Engineer: The target is a pulegone reductase-like protein from Salvia splendens, possibly a single domain: MGEEISNMQVILSNYVKTSVKESDMSLRTSKIQLKIPSGCDGAVLVKNLYLSIDPFILALMKNQELDLPSFMLDSPIYGFGVSKVLDSSHPNFKTGELVWGFTGWEEYSFIKDPD

The starting design is a 78-residue minibinder: MPLRRISEEEAESMRAVAEASGGTGPLSLEKLAELLRAAEEQARAEVGGPPTPADLEELHRKNAQGPYPHVYHVEEPR

Predicted structure:
């Protein structure tokens, strides 16, 4: 039985106009299972440890036209960071390994396509 | 954006950056906003003015290769 746990997420609530304010973001508590669902191959579940705070993330919070789409309002923010694999159905990643890559600004992320 | 395995040594260096950044603890909007503003000011200083879209995409490519110097260490509530 997969354990369901609270997962705090950082949500974009308003596009940033000049300087980022706390009110441009909000915290949302969701539920997540710390186990990959049966039949979901090639995925990893990670615990986020370190978030890299770079100015590109702020650009996506301003709804500016870049090569990548801006964040959606009322949706999670994401970026590069360090995380630890808690469960994996992917042949190249094993529980306990540390990884660098694009994950959510949240306590845990489910990465369906880590390649 | 492929995930890449990293060493414990590489991950531990991120802890030192997070300590220097002052962003450690459960997710905090106050600290994240502070770090985002600091990252913006650093980018402006590095490019000598408001970053253009091209400047921002270059910084994004660099961050894909390794950490930017502002880091938040996410801790669970005790």
């Amino acid at each position: 039985m997969g354990e369901e746990i609270s997962n705090m997420q950082v949500i974009l609530s308003n596009y940033v106009k000049t300087s980022v304010k706390e009110s441009d973001m909000s915290l949302r508590t969701s539920k997540i299972q710390l186990k990959i669902p049966s039949g979901c191959d090639g995925a990893v579940l990670v615990k986020n440890l370190y978030l890299s705070i770079d100015p590109f993330i702020l650009a996506l919070m301003k709804n500016q036209e870049l090569d990548l789409p801006s964040f959606m309002l009322d949706s999670p923010i994401y970026g590069f960071g360090v995380s630890k694999v808690l469960d994996s159905s992917h042949p190249n990643f094993k529980t306990g390994e540390l990884v660098w890559g694009f994950t959510g600004w949240e306590e845990y992320s489910f990465i369906k396509d880590p390649d | 954006m492929p995930l890449r395995r990293i060493s414990e040594e590489e991950a531990e260096s991120m802890r030192a950056v997070a300590e220097a950044s002052g962003g450690t603890g459960p997710l905090s909007l106050e600290k994240l906003a502070e770090l985002l503003r600091a990252a913006e000011e650093q980018a402006r200083a590095e490019v000598g003015g408001p970053p253009t879209p091209a400047d921002l995409e270059e910084l994004h490519r660099k961050n894909a290769q390794g950490p930017y110097p502002h880091v938040y260490h996410v801790e669970e509530p005790r």

How does it sit?

Analyst: All structures and binding effects here are computed, not measured. The binder's opening loop pairs with the backbone of target Leu98 and Trp100, and its strand with target Leu49 and Leu51. Its second helix covers target Val20, Ile53 and Trp105, and its third meets target Phe56 and Phe80. This is the first template, meaning the best design so far.

Engineer: What does P2K+E57R do? Binder Pro2 touches target Asp115, and third-helix Glu57 lies against the like-charged target Asp67.

Analyst: The pair is predicted to be neutral. Both new side chains keep those neighbors without forming salt bridges, which may be why complementary charge adds nothing.

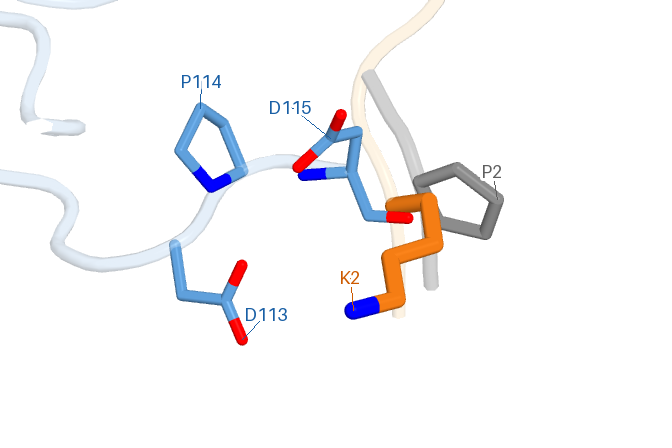
P2K near target Pro114 and Asp115, with the old side chain gray, the new one orange and target residues blue. Each close-up shows one of several predicted models, with close polar atoms joined by dashes; the text follows the consensus of the predictions, so the two can differ.

Engineer: And L36V+Y68I? Second-helix Leu36 nestles among target Val20, Met25, Ile53, Ile57, Met61 and Trp105. Binder loop residue Tyr68 touches target Asp54 and Pro55, its backbone bonding to Ser52.

Analyst: Predicted affinity holds steady. Valine trades target Met25, Ile57 and Met61 for Leu58, while isoleucine shifts to target Trp100. The new hydrophobic contacts may offset the losses.

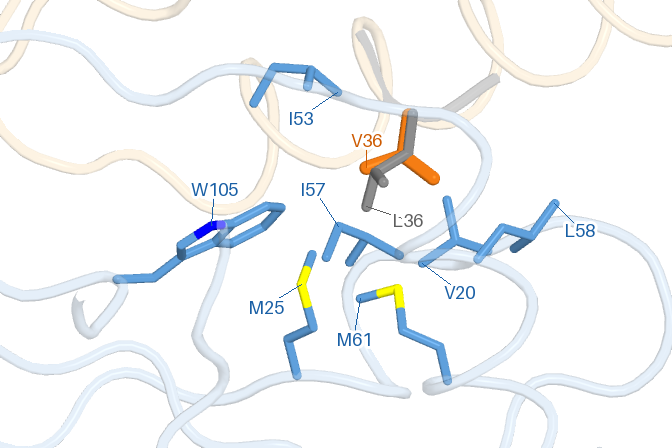
L36V among target Val20, Met25, Ile53, Leu58 and Trp105.

Engineer: What about L27K+E40K? Binder loop residue Leu27 contacts target Met8, Val10 and Glu106. Second-helix Glu40 touches target Leu58 and forms a salt bridge with Lys62.

Analyst: Predicted affinity falls sharply. Binder Lys27 finds no steady partner, and Lys40 puts positive charge beside target Lys62. Lost packing and repulsion could both contribute.

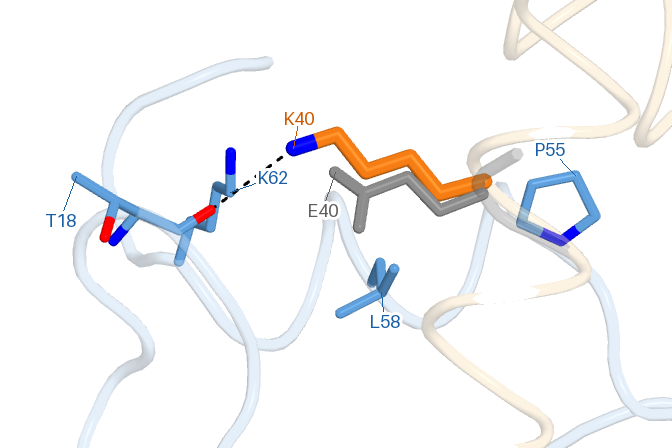
E40K beside target Leu58 and Lys62.

Engineer: How does A64F+P67N fare? Third-helix Ala64 touches target Phe80 and bonds through its backbone to target Trp100, on which binder Pro67 rests.

Analyst: It is predicted to be harmless, without a gain. Phenylalanine gives up alanine's contacts and leans on target Trp100, perhaps compensating for asparagine, which makes no lasting contact.

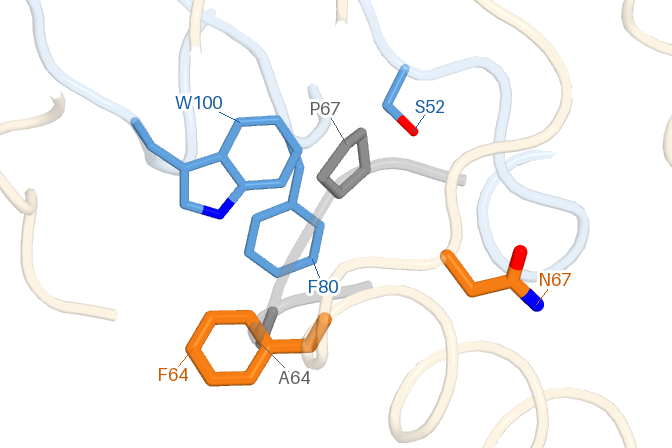
A64F+P67N near target Ser52, Phe80 and Trp100.

Engineer: And V71L+V74Y, in the strand? Binder Val71 touches target Tyr50, and binder Val74 sits against target Leu49 and Leu51.

Analyst: This candidate is expected to be a weaker binder. Leucine moves to target Ser52. Tyrosine keeps the backbone pairing but swaps packing against both leucines for a hydrogen bond to target Glu107. Compact, strand-favoring valines probably fit better.

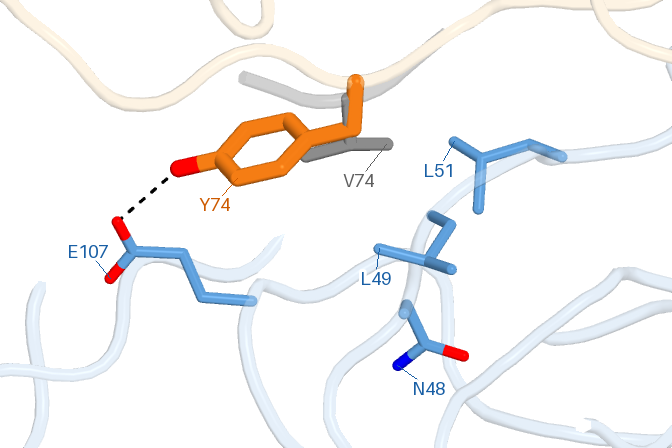
V74Y beside target Leu49, Leu51 and Glu107.

Engineer: What of R37V+A64W? Second-helix Arg37 hydrogen-bonds to the backbone of target Val20, and binder Ala64 meets target Phe80 and Trp100.

Analyst: The computed effect is neutral. Valine only grazes target Ser19 and Val20, while tryptophan stays on target Phe80. Both positions lose their hydrogen bonds, suggesting neither bond is essential.

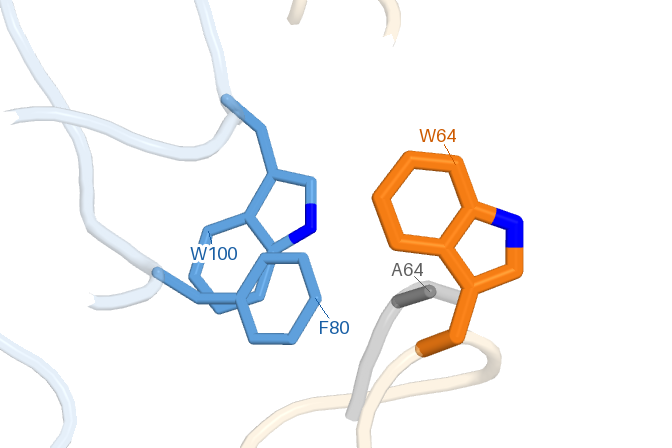
A64W beside target Phe80 and Trp100.

Engineer: And E30R+Y68S? Second-helix Glu30 sits against the like-charged target Glu22, and binder Tyr68 against target Asp54 and Pro55.

Analyst: Predicted affinity rises, and this candidate becomes the template. Serine keeps the backbone bond to target Ser52 and adds a hydrogen bond to the backbone of Ile53. Arginine merely brushes target Glu22. Relieved repulsion, the new bond or both may be responsible.

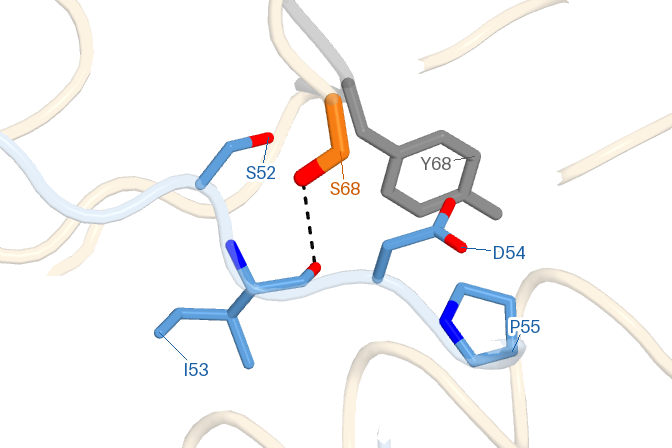
Y68S near target Ser52, Ile53, Asp54 and Pro55.

Engineer: What does G23A+N63A do? Binder loop residue Gly23 has no steady target contact. Third-helix Asn63 hydrogen-bonds to target Ser52 and touches Asp54 and Phe80.

Analyst: It is computed to be favorable, and both substitutions join the template. Binder Ala63 loses the hydrogen bond but adds target Phe56, so a small nonpolar group may suit this aromatic spot. Binder Ala23 still makes no steady contact, though it could stiffen the loop.

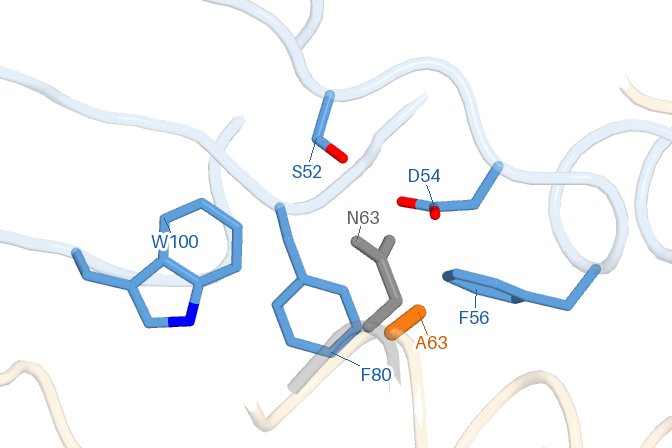
N63A among target Ser52, Asp54, Phe56 and Phe80.

Engineer: How about L3I+V74M? In the opening loop, Leu3 contacts target Val44, Phe93, Val99, Ile111 and Pro114. Binder Val74 lies on target Leu49 and Leu51.

Analyst: The pair is predicted to be deleterious. Isoleucine exchanges target Val44 and Ile111 for Gly101. Methionine adds target Asn48 and Glu107, but its flexibility may suit the strand less well. Either substitution could carry the cost.

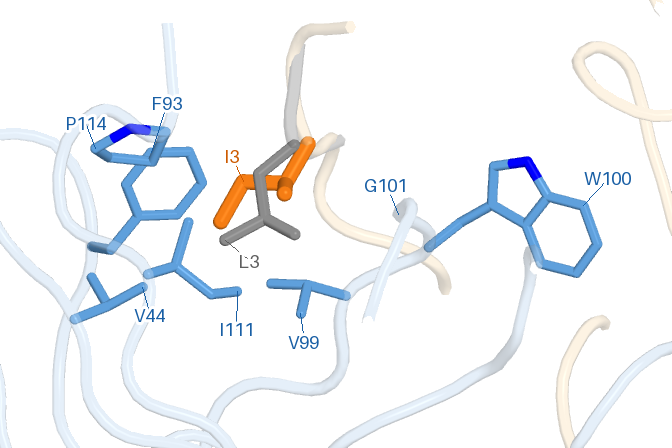
L3I among target Val44, Phe93, Val99 and Ile111.

Engineer: And E40Q+A63I? Binder Glu40 pairs with target Lys62, and binder Ala63 touches target Asp54, Phe56 and Phe80.

Analyst: A much weaker binder is expected. Glutamine loses the salt bridge, bonding instead to the backbone of target Thr18. Isoleucine loses both aromatic contacts, plausibly because its branched side chain fits poorly.

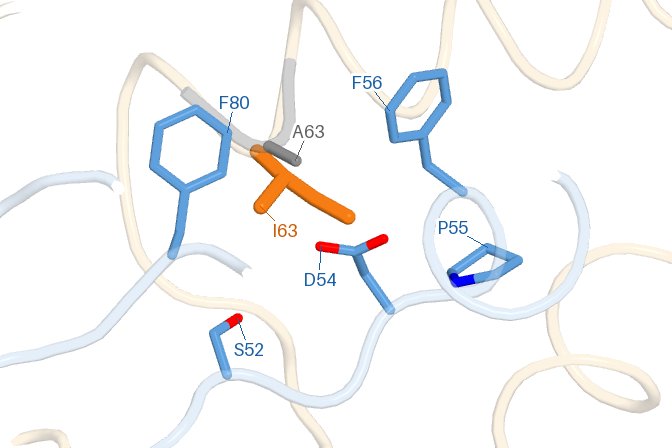
A63I near target Asp54, Phe56 and Phe80.

Engineer: What about M1Y+L3S? Binder Met1 touches target Phe80, and binder Leu3 occupies the hydrophobic patch around target Phe93.

Analyst: Predicted affinity is about unchanged. Tyrosine retains target Phe80. Serine loses target Val44, Val99 and Ile111 but adds a hydrogen bond to the backbone of Pro114, which may compensate.

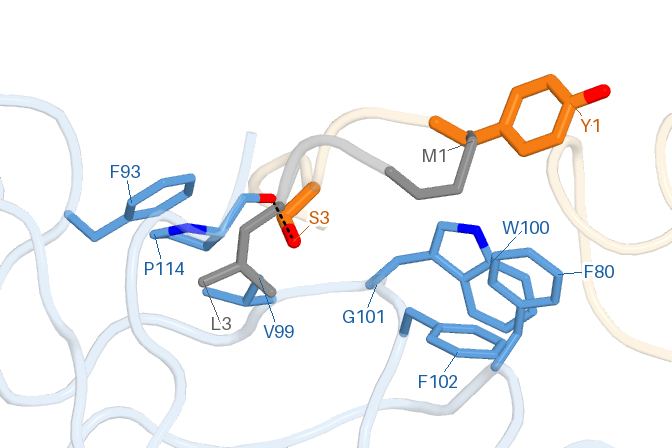
M1Y+L3S near target Phe80, Phe93 and Pro114.

Engineer: And L3K+A63M? Binder Leu3 also pairs with the backbone of target Pro114, while binder Ala63 meets target Phe56 and Phe80.

Analyst: This is computed to be unfavorable. Lysine moves to target Phe80 and Trp100, and binder Met1 takes over target Val44 and Phe93. Binder Met63 misses target Phe56. The rearranged loop or the extra bulk could be the cause.

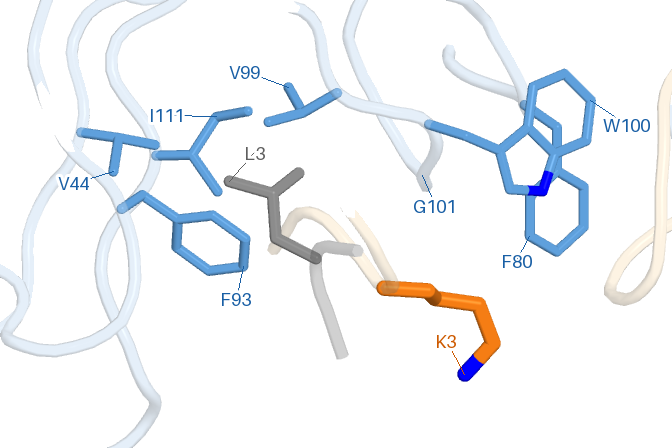
L3K near target Phe80, Phe93 and Trp100.

Engineer: What does L3V+A63L do, starting from those same contacts?

Analyst: Predicted affinity falls. Valine keeps the patch apart from target Val44, whereas leucine touches only target Asp54. Size at binder position 63 is again a suspect, though it is not isolated.

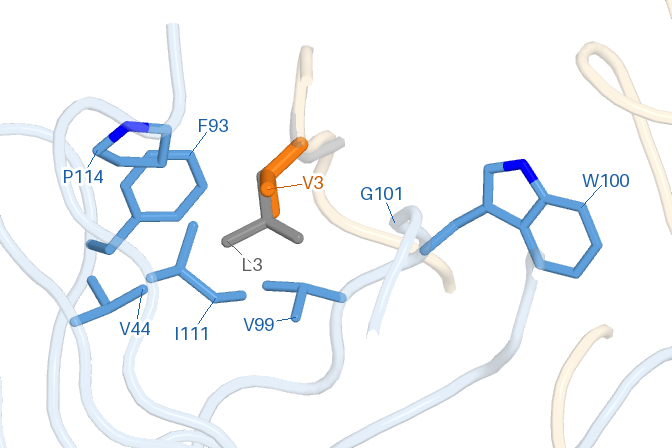
L3V among target Val44, Phe93, Val99 and Ile111.

Engineer: How does R5N+E57Y fare? Binder Arg5 touches target Phe93 and Glu97 and bonds to the backbone of Asn92. Binder Glu57 is near target Asp67.

Analyst: The prediction is neutral. Asparagine keeps target Phe93 and hydrogen-bonds to Glu97, perhaps an even trade. Tyrosine finds no stable partner.

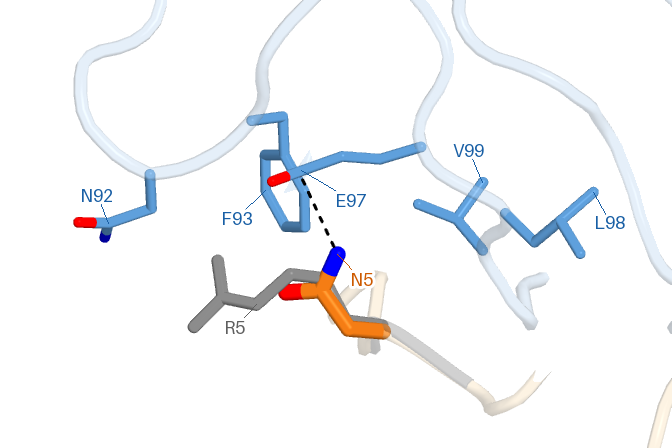
R5N beside target Asn92, Phe93 and Glu97.

Engineer: And A33E+P77A? Second-helix Ala33 skims target Val20, Glu22 and Met25, and Pro77 in the binder's tail grazes target Glu107.

Analyst: Predicted affinity stays level. Glutamate bonds to the backbone of target Glu22, and alanine's backbone to target Glu107. Repulsion from target Glu22 and loss of the salt bridge to Lys62 may cancel those gains.

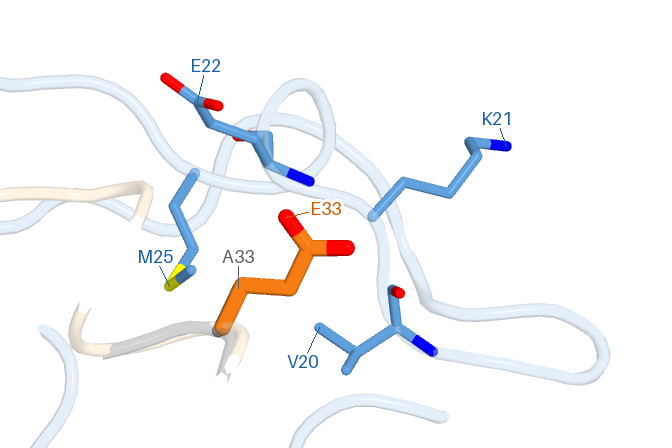
A33E beside target Val20, Lys21 and Glu22.

Engineer: What of L32N+E40K? Second-helix Leu32 rests on target Val10 and Trp105, and binder Glu40 pairs with target Lys62.

Analyst: Together they are predicted to be harmful. Asparagine loses target Val10, and lysine replaces the salt bridge with a bond to the backbone of target Thr18. A polar group on a hydrophobic surface and the charge reversal are both plausible costs.

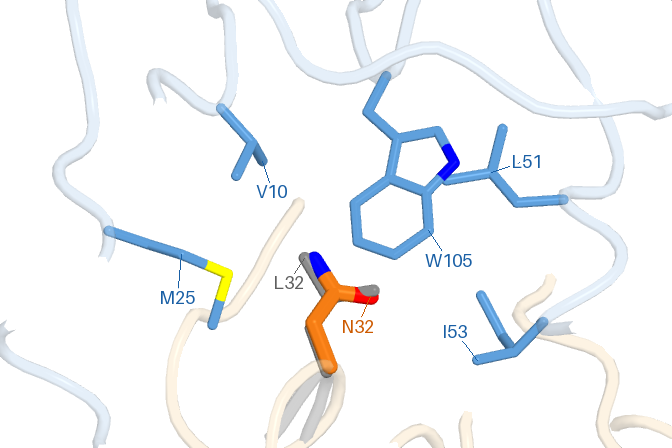
L32N near target Val10, Met25 and Trp105.

Engineer: And H60Q+S68Y? Third-helix His60 contacts target Phe56, Leu68 and Phe80. Binder Ser68 bonds to target Ser52 and Ile53.

Analyst: The candidate is expected to bind more weakly. Glutamine retains only target Phe56, and tyrosine loses both hydrogen bonds. The missing ring at binder position 60 and the loosened loop may each matter.

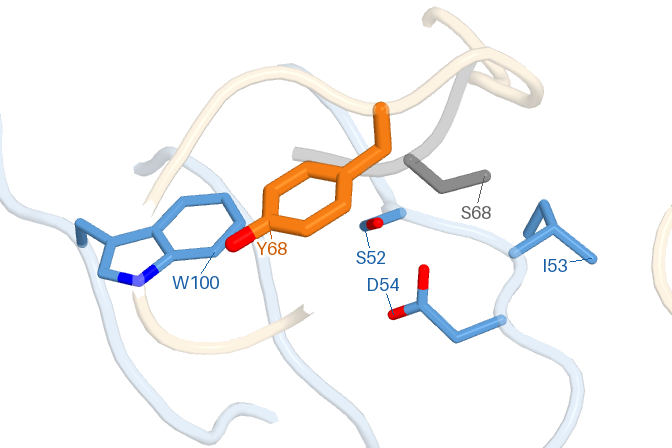
S68Y near target Ser52, Ile53 and Asp54.

Engineer: What about H60W+P77R? Binder His60 has those same partners, and binder Pro77 hardly reaches target Glu107.

Analyst: It is predicted to be neutral, so the template stays. Tryptophan keeps histidine's partners and adds target Phe102. Arginine reaches target Ser6 and Met8 and forms a salt bridge with Glu107. The contacts do not explain the lack of gain.

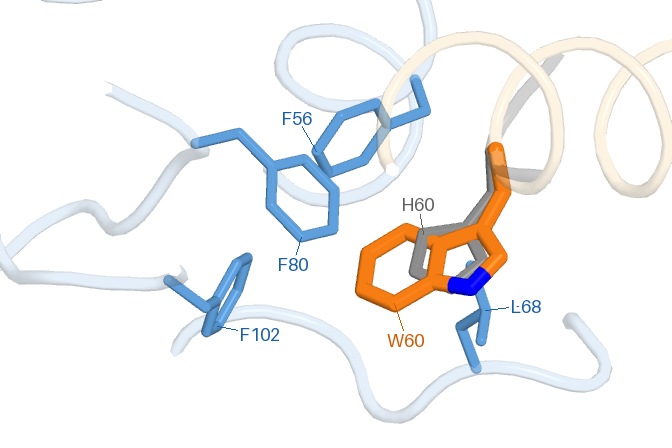
H60W among target Phe56, Leu68, Phe80 and Phe102.

Engineer: Which design comes out best?

Analyst: The one carrying G23A+E30R+N63A+Y68S, with a confidently modelled interface and a predicted affinity far above the start: MPLRRISEEEAESMRAVAEASGATGPLSLRKLAELLRAAEEQARAEVGGPPTPADLEELHRKAAQGPSPHVYHVEEPR

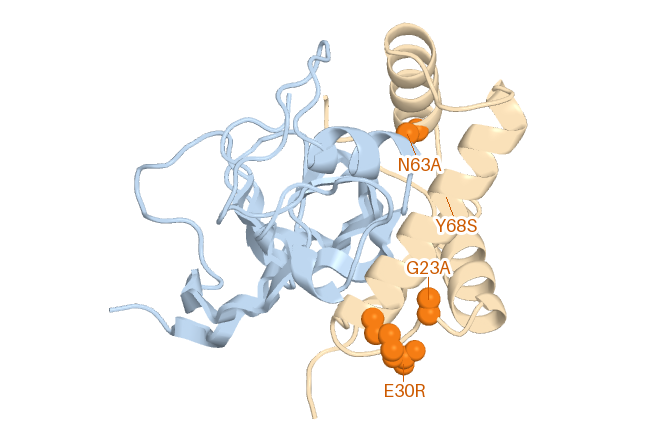
The final complex, target pale blue and binder pale orange, with the G23A+E30R+N63A+Y68S side chains as orange spheres.

Engineer: So what does this target want from a binder?

Analyst: The substitutions come in pairs, so individual preferences are inferred. The predictions favor backbone pairing through the binder's opening loop and strand, supported by hydrophobic side chains at binder positions 27, 32 and 36 and valines at 71 and 74. They favor a ring at 60 and alanine at 63 against target Phe56 and Phe80, serine at 68 bonding to target Ile53, glutamate at 40 facing target Lys62, and no negative charge at 30 beside target Glu22.

Binder positions 2, 5, 37, 57, 64 and 77 appear tolerant, and position 3 accepts serine as well as leucine. The predictions argue against larger side chains at 63 or 74, lysine or glutamine at 40, and polar replacements for binder Leu27 and Leu32.